# Substitutions in a minibinder against ATP synthase subunit delta

The starting design was a 65-residue helical minibinder aimed at ATP synthase subunit delta from Cytophagales, or possibly one domain of it.

Target sequence: MAAESRVASRYAKSLLDLAVERGELEAVQQDMQLLHTTIRQNRQFELLLTNPIIRSDKKKAVLTALFRGKISLMTGKFLEIISNKNREDVLPGIAAEFLRQYRSYKGITRAQVITTFPLSPELRSRFMAIVAEITGNQVELEEKIDKDLIGGYVLRIGDRQIDESLKSKLEELEAEFSKNPYEKAF

Starting binder sequence: INQEEFAEAMLAAFKDKLPKAMRKRLEDILEEVKKSGNEKAFKALERLMDEMMEEMAKDDEDDDD

The predicted pose of the binder on its target:
Amino acid sequence: MAAESRVASRYAKSLLDLAVERGELEAVQQDMQLLHTTIRQNRQFELLLTNPIIRSDKKKAVLTALFRGKISLMTGKFLEIISNKNREDVLPGIAAEFLRQYRSYKGITRAQVITTFPLSPELRSRFMAIVAEITGNQVELEEKIDKDLIGGYVLRIGDRQIDESLKSKLEELEAEFSKNPYEKAF
Amino acid sequence: INQEEFAEAMLAAFKDKLPKAMRKRLEDILEEVKKSGNEKAFKALERLMDEMMEEMAKDDEDDDD
């Protein structure tokens, strides 16, 4: 499990670096999204790829039939390399990891803030700035309103919820700049 | 790529390696899915695809595919 994750990460990194070098990053990203989505939509596809008894030539035949004419040459060559090394079992992980590394490469962190009321533009900018400072990345901030929320807000960065250091920074800024808009309604 | 498209790709990839009866069953079920699209037809497709996966897992002879 952990060793397979490292293998997937290395293949994804190699593909990302090559795609960047050749100016094909967006095409390969679209191809990895297609591969990822197709695996998620078809249980038997993931089972085929990960089954150690099924021969690689059979897996390659399915990959060819699915993706011929739908993916870039670079992605096609990459899949051929994977098949020649009998590593189709890591393709689901490679697709997912490529998409994660793509976001990291573009300097984009996804964050979600859940509040009882809409954020003012000023507070939204402050949340984005804090997340950007902590992560070092550009931020895609999603706002959600949950009227049943107990407390002021929930902030998630990637798959993590707020920790104490981030909460302390947000409380400090909140006190500095404003009435507390998401607590006023109570 | 949806389940019907995936099943068609598997048929194209494995046609000569599948037993003739299984290939015909797959073709018939795919036709039924296209016509009706009902849950029963999709469940039959899913079961046959599982059978096809077991057939493809054999290491032996092409005749058994």
């Amino acid at each position: 499990m952990a060793a397979e994750s490292r293998v997937a990460s290395r293949y994804a990194k190699s593909l990302l670096d090559l795609a960047v070098e050749r100016g094909e990053l967006e095409a390969v990203q679209q191809d990895m999204q297609l591969l990822h989505t197709t695996i998620r939509q078809n249980r038997q596809f993931e089972l085929l790829l990960t089954n150690p008894i099924i021969r690689s030539d059979k897996k390659k035949a399915v990959l060819t039939a699915l993706f011929r004419g739908k993916i870039s040459l670079m992605t096609g060559k990459f899949l051929e390399i994977i098949s020649n090394k009998n590593r189709e079992d890591v393709l689901p992980g490679i697709a997912a990891e490529f998409l994660r590394q793509y976001r990291s490469y573009k300097g984009i962190t996804r964050a979600q803030v859940i509040t009882t009321f809409p954020l003012s533009p000023e507070l939204r900018s402050r949340f984005m700035a804090i997340v950007a400072e902590i992560t070092g990345n550009q931020v895609e901030l999603e706002e959600k309103i949950d009227k049943d929320l107990i407390g002021g807000y929930v902030l998630r960065i990637g798959d993590r919820q707020i920790d104490e250091s981030l909460k302390s920074k947000l409380e400090e800024l909140e006190a500095e700049f404003s009435k507390n808009p998401y607590e006023k309604a109570f | 790529i949806n389940q019907e498209e995936f099943a068609e790709a598997m048929l194209a990839a494995f046609k000569d390696k599948l037993p003739k009866a299984m290939r015909k069953r797959l073709e018939d079920i795919l036709e039924e899915v296209k016509k009706s699209g009902n849950e029963k037809a999709f469940k039959a497709l899913e079961r046959l695809m599982d059978e096809m996966m077991e057939e493809m897992a054999k290491d032996d002879e092409d005749d058994d595919d």

Nothing was measured in a lab: the structures and the effect of every change were computational predictions.

The binder lay against the target through its first and third helices. At its N-terminal end, Ile1, Phe6, Ala9, Met10, Ala13 and Phe14 covered a largely nonpolar target surface that included Phe45, Val62, Ala65, Leu66 and Phe67. On helix 3, Glu46 and Asp50 paired with target Arg43, while Met53 and Ala57 reached target Leu47, Leu48 and Ile53. Each variant was compared with the parent sequence, meaning the best design up to that point.

## 1. I1L + A9W + A57M

Binder Ile1 touched target Thr38, Leu66 and Phe67, binder Ala9 faced target Ala65 and Leu66, and binder Ala57 met target Ile53. The variant underperformed in silico and was dropped. It could not be placed reliably on the target. Large side chains may have crowded the two alanine sites, but no single substitution could be blamed.

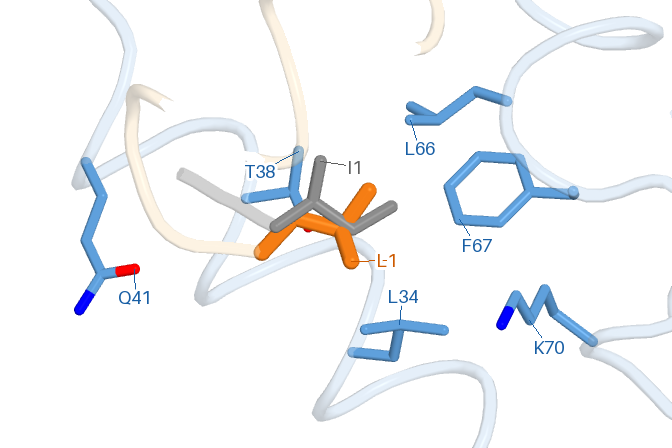
I1L near target Thr38, Leu66 and Phe67, with the old side chain in gray, the new one in orange and target residues in blue. The close-ups each come from a single predicted structure, whose polar contacts are dashed; some don't hold up in repeat predictions, and the text doesn't count them.

## 2. A57P

Binder Ala57, in helix 3, rested against target Ile53. With proline there, the design was expected to be a weaker binder, and the parent sequence stayed. No dependable binding arrangement emerged. Proline lacks the amide hydrogen needed for helical hydrogen bonding, so it probably disturbed this stretch.

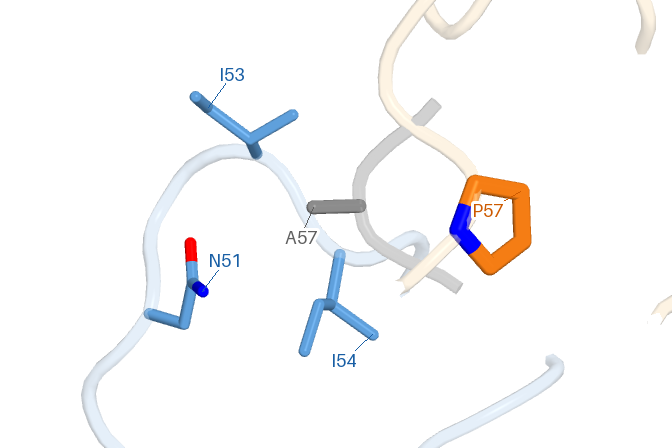
A57P beside target Asn51, Ile53 and Ile54.

## 3. F6H + M56I + K58H

Binder Phe6 sat among target Asn42, Gln44, Phe45 and Leu66. Binder Met56 touched target Lys58, while the binder's own Lys58 had no consistent partner. This variant underperformed by a wide margin in silico and was discarded. Its placement was uncertain. A polar histidine may have suited Phe45 and Leu66 poorly, though the other substitutions could have contributed.

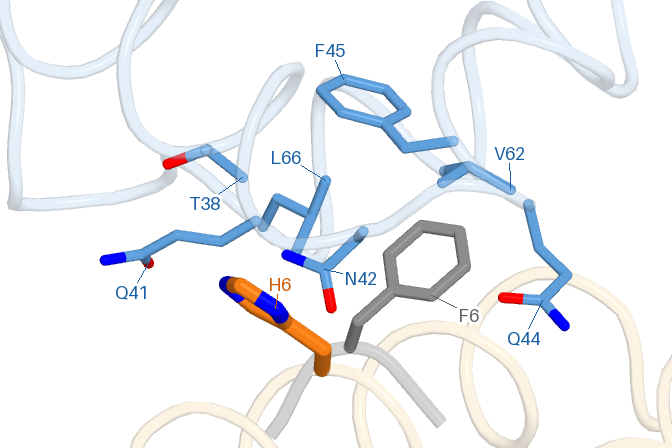
F6H, laid onto the earlier design's pose, among target Asn42, Gln44, Phe45 and Leu66.

## 4. A12E + E46D + D63A

Binder Glu46 formed a salt bridge with target Arg43, whereas binder Ala12 and Asp63 made no lasting contact. The variant outperformed in silico and became the parent sequence.

The shorter Asp46 kept the bridge and added hydrogen bonds to target Gln44. Binder Glu12 reached target Ala65 and paired with Arg68, while Ala63 remained unengaged. Elsewhere, binder Asp59 paired with target Lys58 and binder Asp60 met target Arg55, although binder Met10 left target Val62. Better pairing with this basic surface plausibly helped, but the credit belonged to the set.

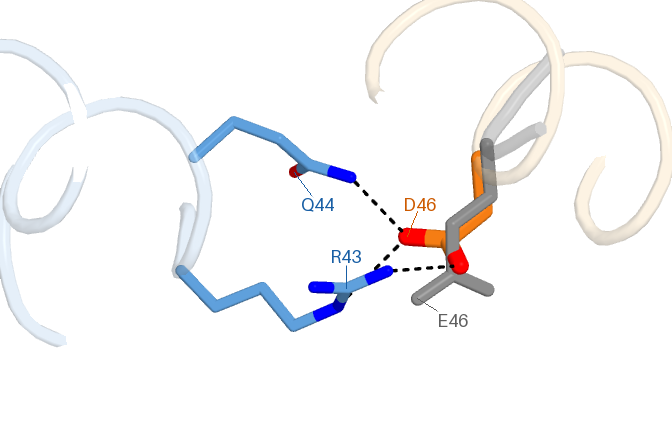
E46D beside target Arg43 and Gln44.

## 5. M53L

Binder Met53 lay against target Gln44, Leu47 and Leu48. Leucine was expected to make a stronger binder and was carried forward. It touched the same residues, so new contacts did not explain the gain. Being less flexible than methionine, it may have filled this nonpolar site at a smaller entropic cost.

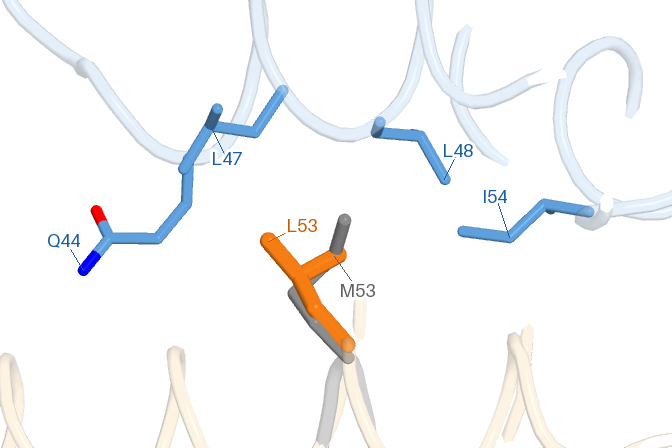
M53L against target Gln44, Leu47 and Leu48.

## 6. F14L

Binder Phe14, in helix 1, touched target Lys58 and Val62. The variant performed about equally in silico, so phenylalanine stayed. Leucine kept both contacts, and binder Met56 gained one with target Leu48. An aromatic ring was apparently unnecessary here.

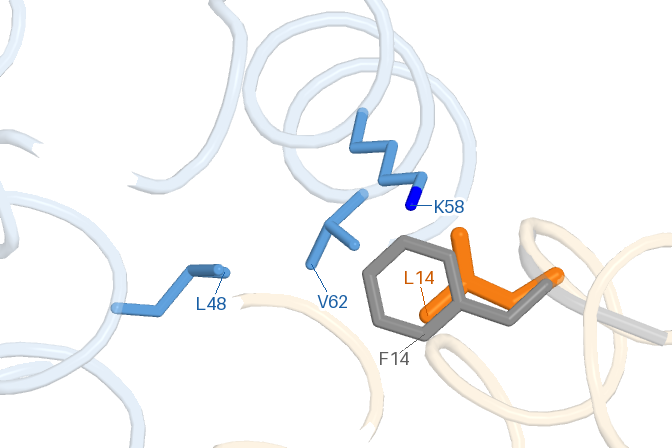
F14L near target Leu48, Lys58 and Val62.

## 7. K17H

Binder Lys17 only grazed target Lys58. The histidine variant outperformed in silico and took over as the parent sequence. His17 settled against that lysine, and binder Ala57 regained contact with target Ile53. Replacing a positive charge with a mostly neutral ring probably eased repulsion.

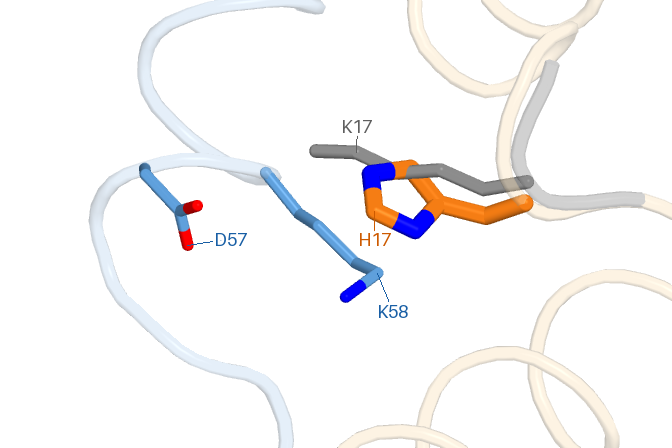
K17H near target Asp57 and Lys58.

## 8. E5L + D46E + A57Q

Binder Glu5 brushed target Leu66, binder Asp46 engaged target Arg43 and Gln44, and binder Ala57 touched target Ile53 and Ile54. A weaker binder was expected from this combination, which was set aside.

Leu5 remained peripheral and Gln57 kept both isoleucine contacts. Glu46 retained the salt bridge but lost a hydrogen bond to Gln44. Binder His17 also left target Lys58, and binder Asp60 lost contacts with target Ile54 and the Arg55 backbone. Longer side chains may have shifted helix 3, though their effects could not be separated.

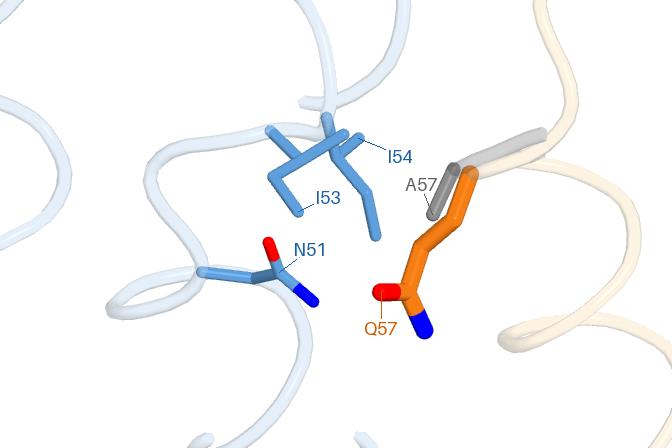
A57Q beside target Asn51, Ile53 and Ile54.

## 9. F6Q + A13I + H17I

Binder Phe6 occupied the site around target Phe45 and Leu66, binder Ala13 faced target Ala61 and Val62, and binder His17 touched target Lys58. The variant was expected to be a much weaker binder and was not kept. Its position on the target was unresolved. A polar residue at position 6 was again a suspect, as was added bulk at position 13.

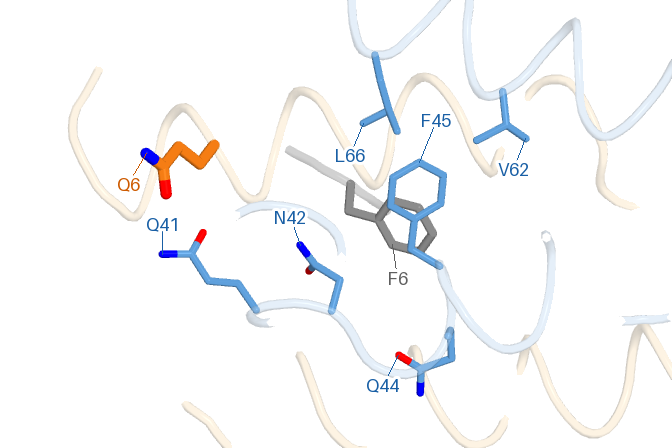
F6Q, laid onto the earlier design's pose, among target Asn42, Gln44, Phe45 and Leu66.

## 10. F6R

This time binder Phe6, with its contacts to target Asn42, Gln44, Phe45 and Leu66, was replaced alone. Arginine underperformed severely in silico, leaving the parent sequence unchanged. No credible complex was predicted. This isolated position 6 as sensitive, probably because burying a charge against nonpolar side chains is costly.

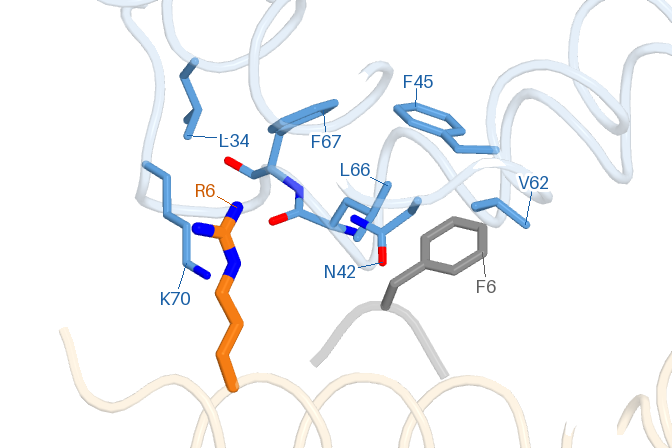
F6R, laid onto the earlier design's pose, near target Phe45, Val62 and Leu66.

## 11. D50F

Binder Asp50 made a salt bridge with target Arg43 and a hydrogen bond with Gln44. The variant was expected to be a weaker binder, so aspartate stayed. Phe50 lay against both residues and target Leu47, while binder Glu12 lost contact with target Ala65. The ring's contacts apparently could not replace the polar interactions.

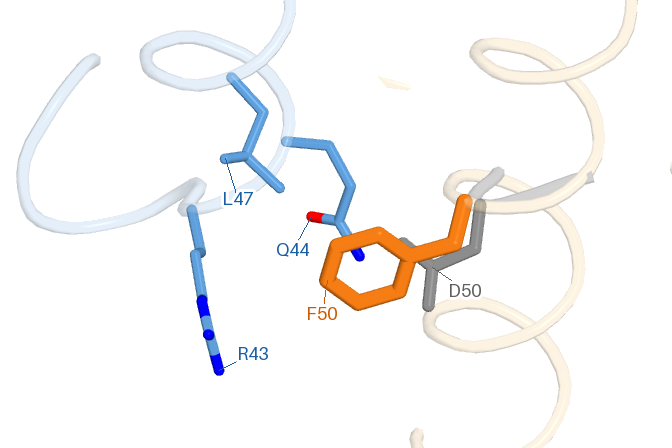
D50F beside target Arg43, Gln44 and Leu47.

## 12. D59Y

Binder Asp59, late in helix 3, paired with target Lys58. Tyrosine underperformed in silico and was rejected. It found no stable partner, so the lost salt bridge was the likely cost.

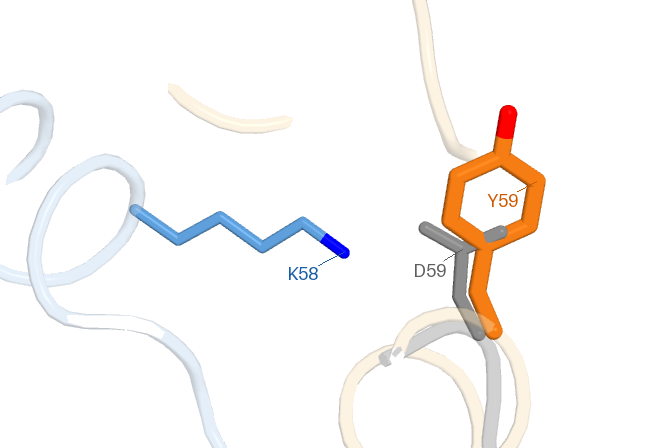
D59Y near target Lys58.

## 13. F6Y + E12S + D64E

Binder Phe6 sat in its site by target Phe45, binder Glu12 engaged target Ala65 and Arg68, and binder Asp64 paired with target Arg55. Together, the substitutions were expected to give a weaker binder and were not retained.

Tyr6 kept phenylalanine's contacts, but Ser12 and Glu64 had no regular partners, and binder Ala57 left target Ile53. Either the lost contacts or tyrosine's hydroxyl in a largely nonpolar site could have been responsible.

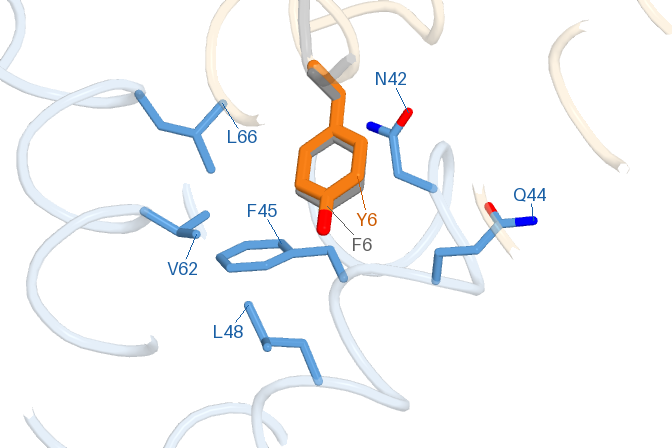
F6Y among target Asn42, Gln44, Phe45 and Leu66.

## 14. F6L + M52V + D64N

Binder Phe6 touched target Asn42, Gln44, Phe45 and Leu66, binder Met52 had no consistent partner, and binder Asp64 paired with target Arg55. This variant outperformed in silico and became the parent sequence.

Leu6 kept its neighbours except Leu66, Val52 stayed unengaged, and Asn64 only skimmed Arg55. Binder Glu5 gained a salt bridge with target Lys70, while binder Ile1 lost a backbone hydrogen bond to target Gln41. These contacts did not clearly explain the gain. They did suggest that position 6 could accept a nonaromatic hydrophobe and that the Asp64 bridge was dispensable.

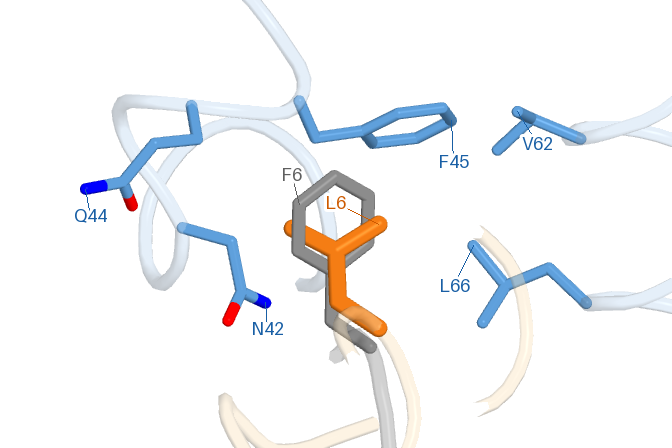
F6L among target Asn42, Gln44, Phe45 and Leu66.

## 15. M56L

Binder Met56 rested on target Ile54 and Lys58. Leucine underperformed in silico, and methionine was kept. Leu56 held both contacts and binder Phe14 gained target Leu48, but binder Ala57 lost target Ile54 and binder Asp59 lost its bridge to target Lys58. The branched side chain may have nudged the end of the helix out of position.

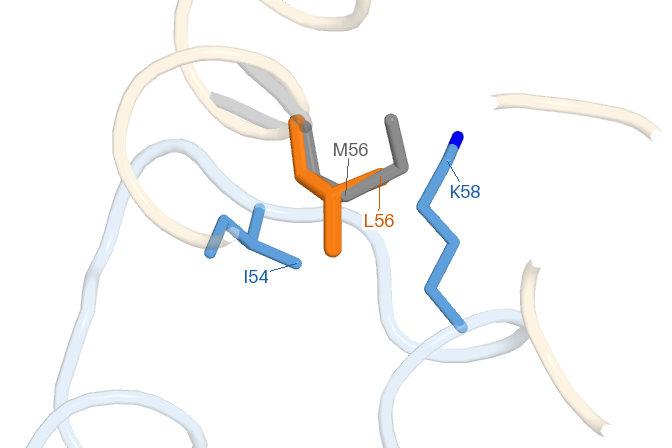
M56L against target Ile54 and Lys58.

## 16. E12I

Binder Glu12 touched target Ala65 and paired with Arg68. Isoleucine made little difference in silico, so the parent sequence stood. Ile12 kept the Ala65 contact without the salt bridge, and binder Leu6 reached target Leu66. The bridge was apparently not essential, or nonpolar contact offset its loss.

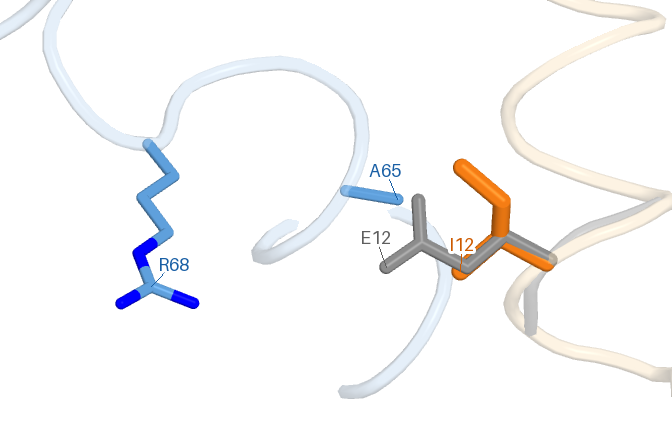
E12I near target Ala65 and Arg68.

## The final design

The best design overall was variant 14, carrying F6L + A12E + K17H + E46D + M52V + M53L + D63A + D64N. It was expected to be a much stronger binder than the starting design, and its interface was predicted with confidence.

Final binder sequence: INQEELAEAMLEAFKDHLPKAMRKRLEDILEEVKKSGNEKAFKALDRLMDEVLEEMAKDDEDAND

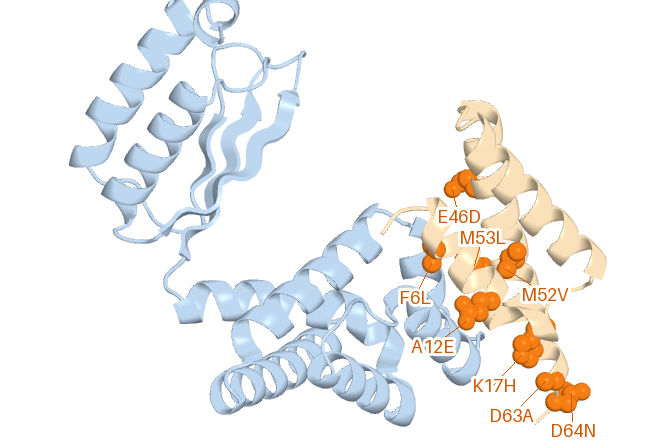
The whole final complex, with the target in pale blue, the binder in pale orange and side chains that differ from the start as orange spheres.

## What the predictions favor against this target

The predictions favor a nonpolar core bordered by acidic residues. Binder position 6, beside target Phe45, did best with leucine or phenylalanine. Position 53 preferred leucine against target Leu48, whereas position 56 preferred methionine to leucine beside target Ile54 and Lys58. Position 14 accepted phenylalanine or leucine. Binder Ile1 and the alanines at 9, 13 and 57 completed the nonpolar face; variants enlarging those alanines fared worse, though mostly alongside other substitutions.

Around this core, the predictions favor binder Asp50 and probably Asp46 facing target Arg43 and Gln44, with binder Asp59 and His17 facing target Lys58. Binder Asp60 also engaged that lysine, but was never varied. Position 12 accepted either glutamate or isoleucine.

They disfavor arginine, and probably other polar residues, at binder position 6, along with lysine at 17, proline at 57, and aromatic rings in place of the aspartates at 50 and 59.